# Mutating a nanobody against methionine–tRNA ligase

Target, methionine–tRNA ligase (possibly a single domain): MEEKALIGIEDFLKVDLRVAKVLSAERVEGSEKLLKLTLSLGDEERTVVAGIAKYYTPEELVGKKIVIVANLKPRKIFGIESQGMILAASDGENLSVIVPDRDVKEGAKLS

Starting nanobody, numbered sequentially rather than by an antibody scheme: EVQLVESGGGLVQAGGSLRLSCVASGIDIGDEKMAWYRQPPGNERDWVATIAGSITSYADSVKGRFTVSRDNAKNTLYLQMNSLEPEDTATYYCWDFYIIIWGQGTLVTVSS

A model of the two together, with the target as the first chain:
Amino acid sequence: MEEKALIGIEDFLKVDLRVAKVLSAERVEGSEKLLKLTLSLGDEERTVVAGIAKYYTPEELVGKKIVIVANLKPRKIFGIESQGMILAASDGENLSVIVPDRDVKEGAKLS
Amino acid sequence: EVQLVESGGGLVQAGGSLRLSCVASGIDIGDEKMAWYRQPPGNERDWVATIAGSITSYADSVKGRFTVSRDNAKNTLYLQMNSLEPEDTATYYCWDFYIIIWGQGTLVTVSS
């Protein structure tokens, strides 16, 4: 019988989770899968690329506050430098971005 | 276009082996977190294996029989499947956690 591995709080503390406001979103030219998001953390802006175009239109994302991992190494995706990763829940068929239940300022930390 | 393309599936007898490939284009897989999932006929997608950097992990049902690896020069993720059982019959998908994309899948059928 196998159990999930447990982590200590110190492992969780390595991950910088932040609320980011979507300032703009656009489809990536040449791709039907990718959206390019410009996000505000309040004191800085980020570009993040994510394969969520099948699930979200750019219009429904603008103005939304979503959760990102803010301390990942940048990754080049389809020629674009992506400076973070959005959090989404997926069950294989459905996908949902993760948002604060109540309004909080952009840049807010998660714990 | 960003794509993950699985291949290497097919019909194999129980006890046999297959190696699946997932070729990425439009992104470099590097040391990024990637996974294999499988969807048995009529069932939900189940996690199989994850690789992040050099660290690998496996579902209990495949531990000791399956090995995930990658070749960055070929931008390819692999799943070596040994000692296959009929319950391993499924469509196998690769997954990139960072940009949240799936491949199209490759079917593995294990006959008894």
């Amino acid at each position: 019988m196998e159990e999930k591995a447990l982590i200590g709080i110190e492992d969780f503390l390595k991950v910088d989770l932040r609320v980011a406001k979507v300032l703009s979103a656009e489809r990536v030219e040449g791709s039907e899968k990718l959206l390019k998001l410009t996000l505000s953390l309040g004191d800085e802006e980020r570009t993040v690329v994510a394969g969520i175009a099948k699930y979200y239109t750019p219009e429904e994302l603008v103005g939304k506050k979503i959760v990102i991992v803010a301390n990942l190494k940048p990754r080049k995706i389809f020629g674009i430098e992506s400076q973070g990763m959005i959090l989404a829940a997926s069950d294989g068929e459905n996908l949902s971005v993760i948002v604060p239940d109540r309004d909080v300022k952009e840049g807010a930390k998660l714990s | 276009e960003v794509q993950l393309v699985e291949s290497g599936g097919g019909l194999v007898q129980a006890g046999g082996s297959l190696r699946l490939s997932c070729v990425a284009s439009g992104i470099d897989i590097g040391d990024e977190k990637m996974a294999w999932y499988r969807q048995p006929p009529g069932n939900e997608r189940d996690w199989v294996a994850t690789i992040a950097g050099s660290i690998t992990s496996y579902a209990d049902s495949v531990k000791g029989r399956f090995t995930v690896s990658r070749d960055n020069a070929k931008n390819t993720l692999y799943l070596q499947m040994n000692s296959l059982e009929p319950e391993d019959t499924a469509t196998y998908y690769c997954w990139d956690f960072y940009i949240i994309i799936w491949g199209q899948g490759t079917l593995v059928t294990v006959s008894s």

All structures and binding effects described here were predicted by computation, and none was measured.

## Round 1

I29->R/F97->Y/I99->V ranked about level with the starting design, which remained the incumbent. In the binder's CDR3 loop, the smaller V99 kept isoleucine's contact with target I77 and its hydrogen bond to target G51, which involved only backbone atoms. Y97 grazed target M85, as phenylalanine had. In CDR1, R29 lost a faint contact with target R75, and I27 left target I77 while D28 engaged target K76.

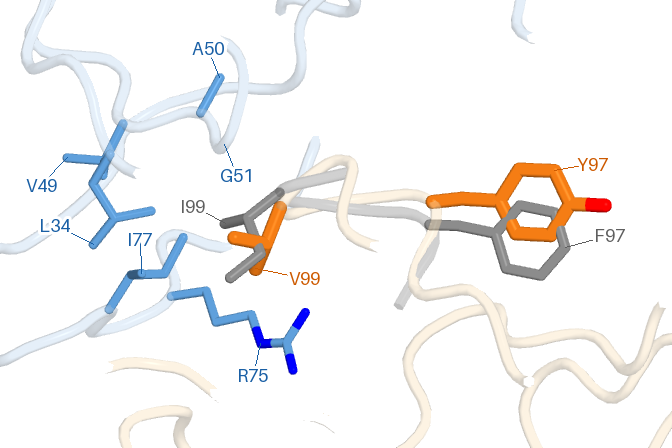
I99->V and F97->Y, with old side chains in gray, new ones in orange and target residues, including G51, R75 and I77, in blue. Throughout, dashed lines are the polar contacts of just the one model drawn; only those that persist from model to model count as bonds in the text.

## Round 2

E32->A/F97->L/I101->V was predicted to be tolerated, but brought no gain and was not kept. Alanine at CDR1 position 32 still lay against target R75, suggesting that an acid was dispensable there in this design. In CDR3, L97 stayed at the fringe of target M85, and V101 only brushed target K33.

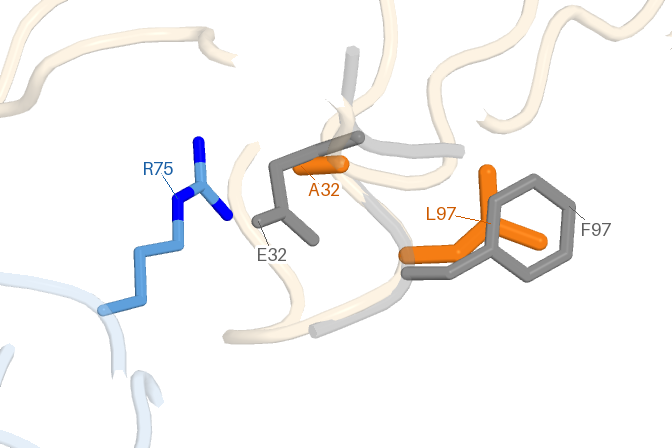
E32->A and F97->L, shown with target R75.

## Round 3

E32->Y alone left the ranking essentially unchanged. The tyrosine preserved the contact with target R75 and added a hydrogen bond to the backbone of target P74, while binder D60 met target M1. Extra contacts thus did not guarantee a better design, and the incumbent stayed.

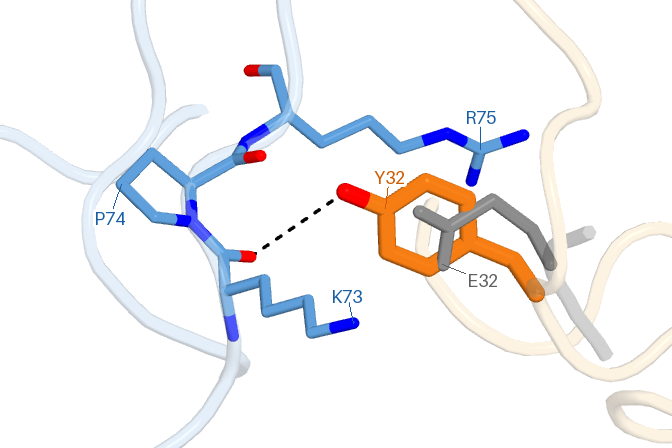
E32->Y beside target K73, P74 and R75.

## Round 4

G26->V/I27->D/F97->W ranked worse and was dropped. The variant could not be placed reliably on the target, so only the old contacts offered clues. Binder G26 had shared a backbone hydrogen bond with target F78, and I27 had rested on target I77. Valine may have restricted the backbone, or aspartate may have suited its hydrophobic neighbor poorly, but the bulkier W97 could also have contributed.

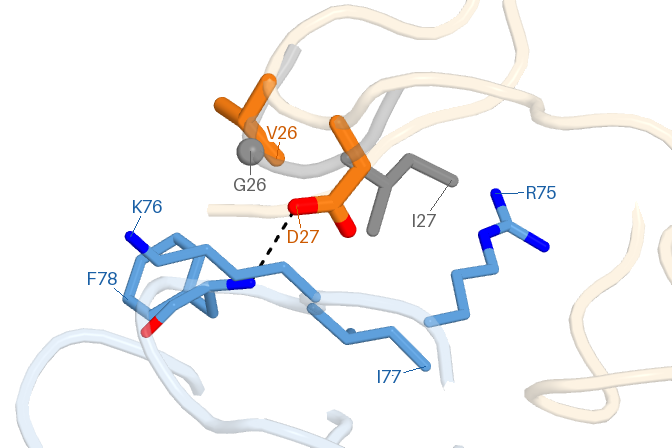
I27->D and G26->V along target R75, K76, I77 and F78.

## Round 5

I100->L ranked better and became the incumbent. Isoleucine at this CDR3 position had contacted target L95, whereas leucine also reached target I52, I86 and A88. The two side chains are the same size, but leucine branches farther from the backbone, which probably fitted this hydrophobic patch better. Elsewhere, binder R45, W95 and I101 gained contacts with target G92, S90 and G51, respectively.

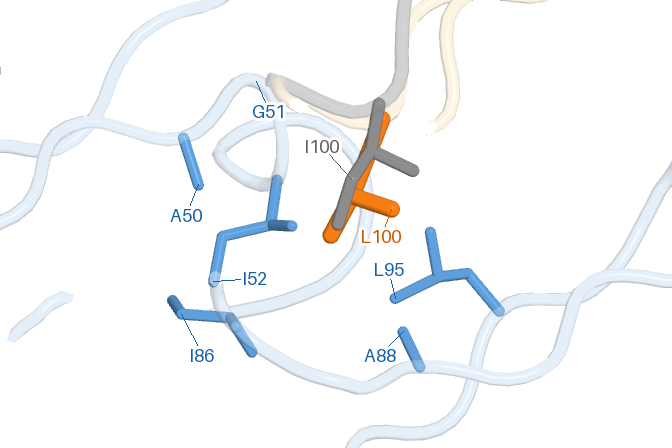
I100->L among target I52, I86, A88 and L95.

## Round 6

E32->D/I99->V/L100->M ranked alongside the new incumbent and was not adopted. Binder E32 now formed a salt bridge with target R75, and the shorter aspartate preserved it. V99 retained its target partners, G51 and I77. The flexible M100 held target I52 and L95 but lost I86 and A88. Nearby shifts, including a hydrogen bond from binder W102 to target Y55, may have compensated.

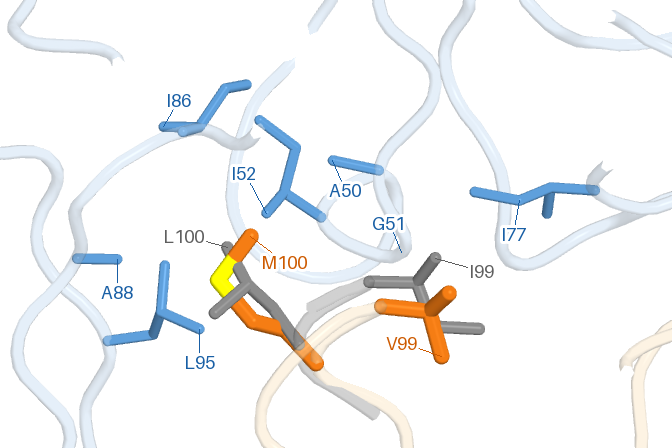
L100->M and I99->V, with target G51, I52, I77 and L95.

## Round 7

With E32->D/S57->A/I99->V, the ranking did not appreciably move, and the incumbent stood. Each replacement did much the same job as its predecessor: D32 paired with target R75, A57 in CDR2 skimmed target E2, and V99 stayed with target G51 and I77.

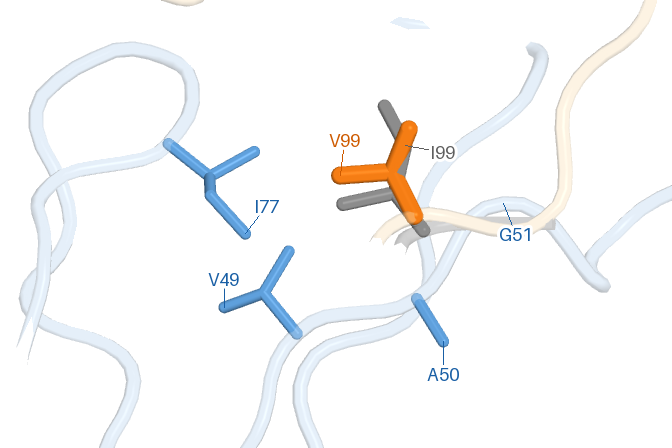
I99->V near target V49, A50, G51 and I77.

## Round 8

I29->D/Y58->N/F97->I was predicted to be tolerated, without displacing the incumbent. All the original side chains had made only marginal contacts, which may explain the indifference. D29 lost touch with target R75, N58 retained only a glancing contact with target E3, and I97 remained at the edge of target M85. Binder D28 again engaged target K76, with no net benefit.

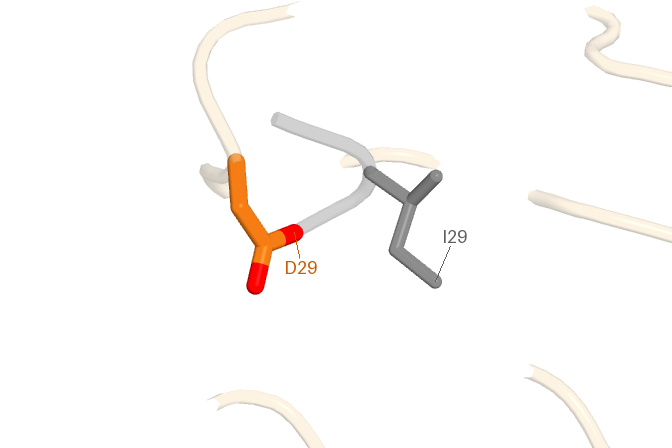
I29->D, with no target residue near enough to be drawn.

## Round 9

D31->W/I99->L/L100->M was predicted to be damaging and was discarded. Binder position 31 had no stable target partner before or after, and L99 and M100 kept the existing contacts. Farther away, binder R45 and W95 separated from target G92 and S90. Contacts at the mutated sites did not explain the decline, and no single mutation could be blamed.

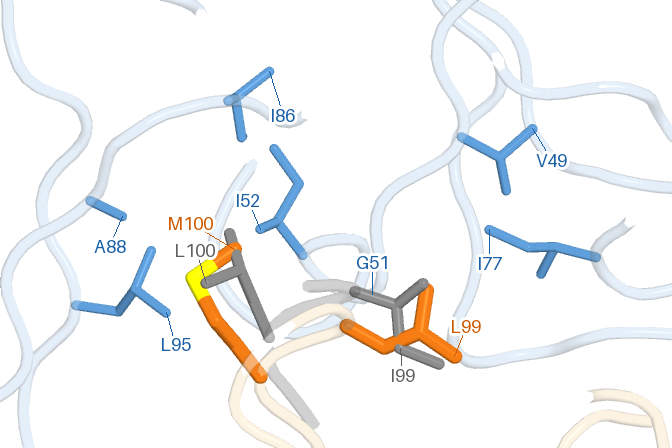
L100->M and I99->L amid target G51, I52, I77, I86, A88 and L95.

## Round 10

I99->V on its own ranked about the same as the incumbent and was not retained. The backbone bond to target G51 and the contact with target I77 both survived, and binder Y98 settled against target G84. Isoleucine's extra carbon apparently added little in this setting.

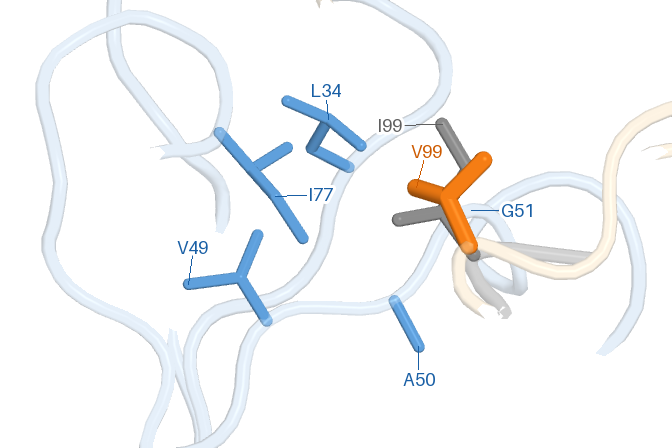
I99->V with target L34, A50, G51 and I77.

## Round 11

D31->N/Y98->F/L100->E ranked far worse and was rejected. No dependable binding arrangement emerged. In the incumbent, Y98 had nestled among target L72, R75, I77 and M85 and hydrogen-bonded to the backbone of target G84, which requires the hydroxyl that phenylalanine lacks. Glutamate at 100 would have brought a negative charge to leucine's hydrophobic patch. Either seemed a likelier cause than the change at the noncontacting position 31, though none was isolated.

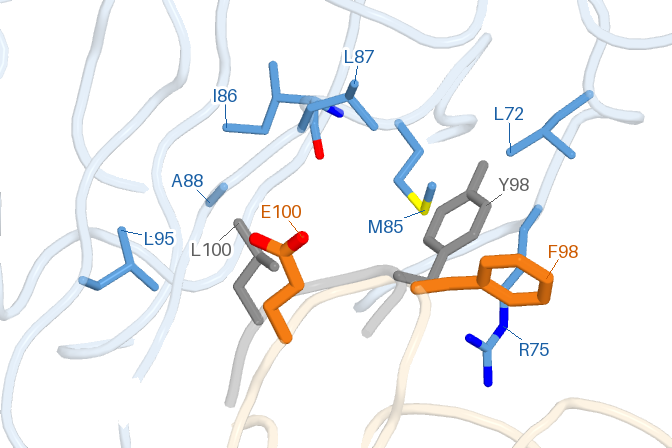
Y98->F and L100->E, with target L72, R75, M85, I86, A88 and L95.

## Round 12

D31->E/M34->L/I99->V was predicted to be advantageous, and all three mutations passed into the incumbent. Binder positions 31 and 34 lacked lasting target contacts before and after, and V99 behaved like isoleucine. The gains appeared elsewhere: binder D96 regained a salt bridge with target R75 seen in the starting design, and Y98 added contacts with target S82 and G84. The mutations may have adjusted the loops indirectly, but the credit belonged to the set.

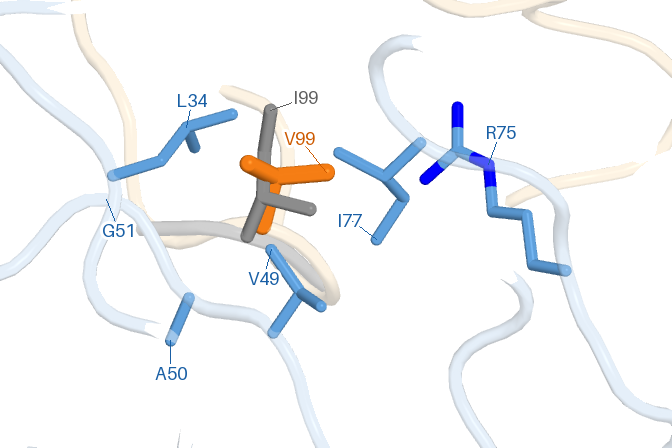
I99->V surrounded by target L34, A50, G51, R75 and I77.

## Round 13

E32->D/Y98->F/V99->I ranked worse, leaving the incumbent in place. Without a hydroxyl, F98 lost the hydrogen bonds to the backbone of target S82 and G84, and it also lost contact with target L72. D32 still paired with target R75, but binder D96 no longer did, and W102 gave up a bond to target S90. I99 added contacts with target L34 and A50. The missing polar interactions were a plausible, unproven cause.

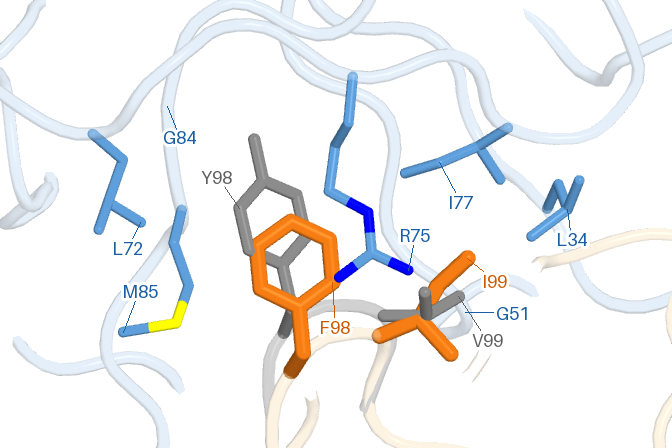
Y98->F and V99->I, with target L34, L72, R75, I77, G84 and M85.

## Round 14

E32->M/D96->H/L100->E was predicted to be severely damaging and was set aside. The complex could not be modelled with confidence. The mutations removed both binder acids that had paired with target R75 and introduced one where leucine had met target I52, A88 and L95. Glutamate at 100 had again accompanied a large decline, although the lost salt bridges could equally have been responsible.

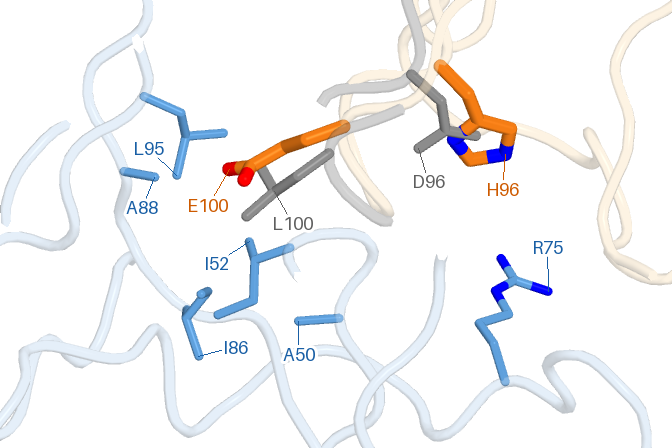
L100->E and D96->H, with target I52, R75, A88 and L95.

## Round 15

E31->D/S57->A/V99->I ranked worse and was not carried forward. The contacts gave no explanation: D31 gained a salt bridge with target R75, position 57 had no consistent partner either way, and I99 kept target G51 and I77. Because the variant retained binder L34 while undoing the other round 12 mutations, it hinted that M34->L alone had not produced that gain, though S57->A clouded the comparison.

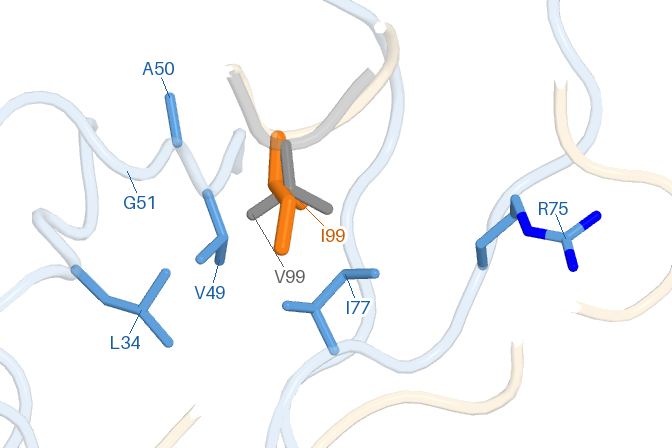
V99->I near target L34, A50, G51, R75 and I77.

## Round 16

D28->G/Y98->H/L100->R ranked better and took over as the incumbent. G28 kept the hydrogen bond to target R75, which used the binder's backbone. H98 covered less of the target than tyrosine but still met R75 and M85 and bonded to the backbone of G84. R100 gave up target I52 and L95, stayed against A88 and added a hydrogen bond to its backbone. Arginine's long chain ends in a hydrogen-bond donor, which may suit this spot as glutamate's carboxylate would not.

Elsewhere, binder E1 gained a backbone bond with target G30, and F97 closed in on target M85. Binder R45 and W102 lost contacts around target S90 and G92, and binder K33 approached the like-charged target K4. The gain could not be assigned to one mutation.

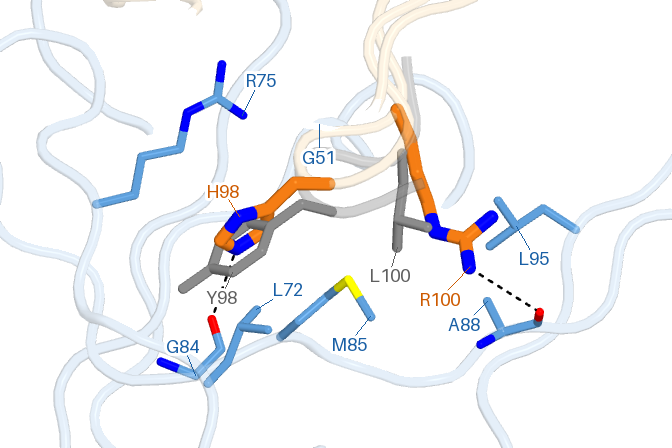
Y98->H and L100->R, with target R75, G84, M85, A88 and L95.

## Round 17

The reversal H98->Y made no clear difference to the ranking, so histidine stayed. Tyrosine recovered contacts with target L72, I77 and S82, including hydrogen bonding to S82, without benefit. Both rings bonded to the backbone of target G84, which phenylalanine had not, so that bond may have mattered more than breadth of contact. The result also suggested that round 16 owed its gain to D28->G, L100->R or both.

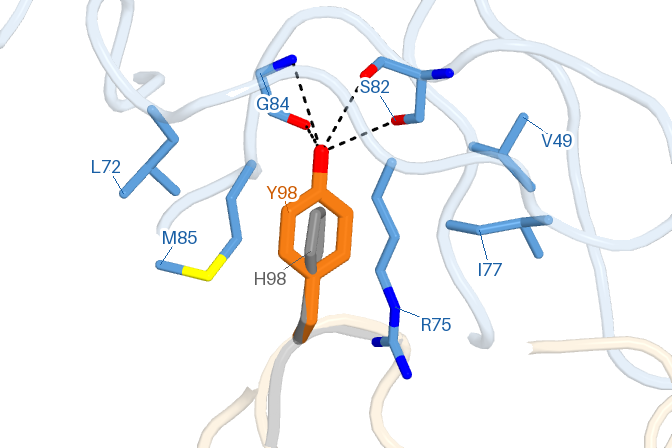
H98->Y among target L72, R75, I77, S82, G84 and M85.

## Round 18

I29->Q/K33->Q/T50->I ranked far worse, and the incumbent held. Q33 removed the binder's positive charge near target K4, but the nonpolar I50 lost threonine's hydrogen bond to target E2. CDR1 also changed partners: I27 left target I77, G28 traded its bond with target R75 for one with K76, Q29 made no lasting contact, and E31 paired with target K73. Binder E1 lost its bond to target G30. Together, these changes apparently outweighed any relief of repulsion.

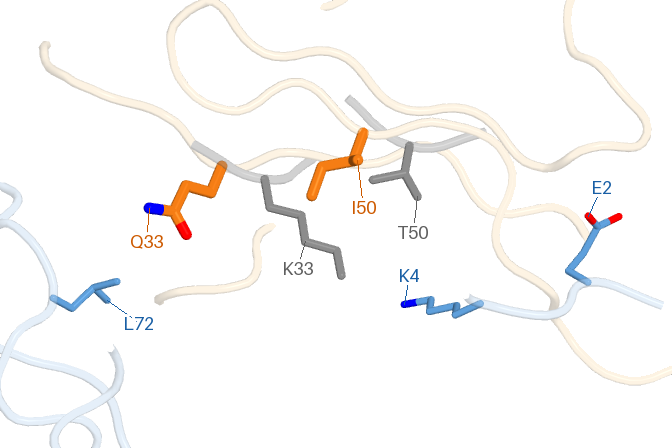
K33->Q and T50->I, with target E2, K4 and L72.

## Round 19

I27->L/G28->S/D96->K was predicted to be strongly damaging and was not kept. Its placement on the target was too uncertain to reveal new contacts. Lysine at 96 replaced the acid paired with target R75, making charge repulsion a reasonable suspect. The other mutations might also have disturbed I27's contact with target I77 or G28's backbone bond to target R75.

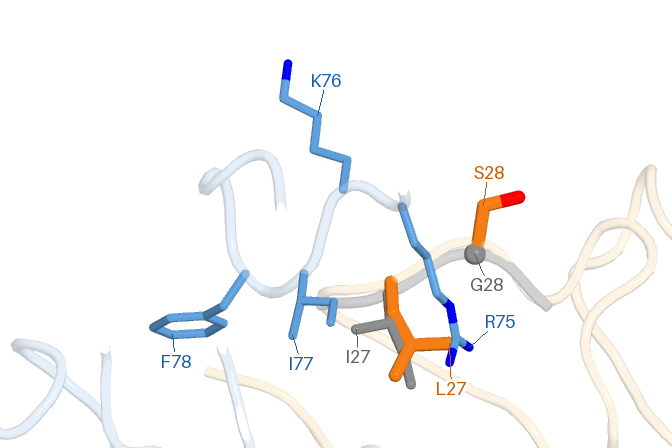
I27->L and G28->S, with the variant laid onto the earlier design's pose beside target R75, K76, I77 and F78.

## The final design and what the target favored

The best design overall came from round 16: EVQLVESGGGLVQAGGSLRLSCVASGIGIGEEKLAWYRQPPGNERDWVATIAGSITSYADSVKGRFTVSRDNAKNTLYLQMNSLEPEDTATYYCWDFHVRIWGQGTLVTVSS

It carried D28->G/D31->E/M34->L/Y98->H/I99->V/I100->R and ranked far better than the start, with moderate confidence in its predicted interface.

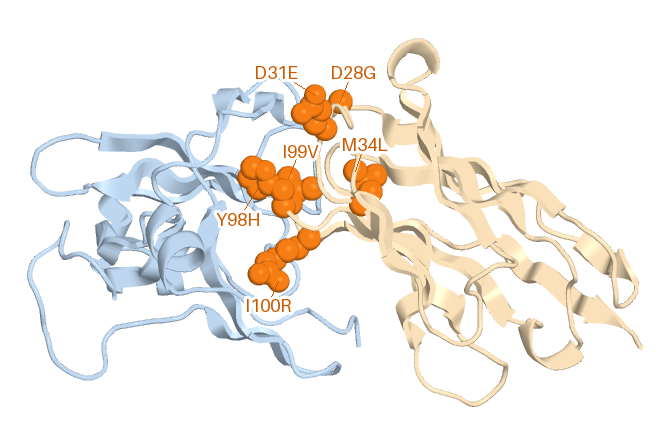
The final complex, with the target in pale blue, the binder in pale orange and side chains that differ from the start as orange spheres.

The predictions favored an interface built around binder positions 96 and 98 to 100. They preferred an acid at 96 facing target R75, and at 98 a ring able to donate a hydrogen bond to target G84, either histidine or tyrosine. Position 99 suited a compact hydrophobic residue against target I77, with its backbone bonded to target G51. Valine matched isoleucine when tested alone, though both later sets restoring isoleucine ranked worse. At 100, leucine outranked isoleucine, and arginine bonded to target A88 featured in the best combination.

Support came from binder E1 and V2, the backbone at 26 and 28, hydrophobic I27, and the hydroxyl of T50. Binder E32 paired with target R75 but accepted substitutes early on, as did the peripheral positions 29 and 97.

The predictions argued against glutamate at 100, phenylalanine at 98, removing or reversing the charge at 96, and disturbing positions 26, 27 or 50. Each of those warnings came from combined mutations, so none was established for a single residue.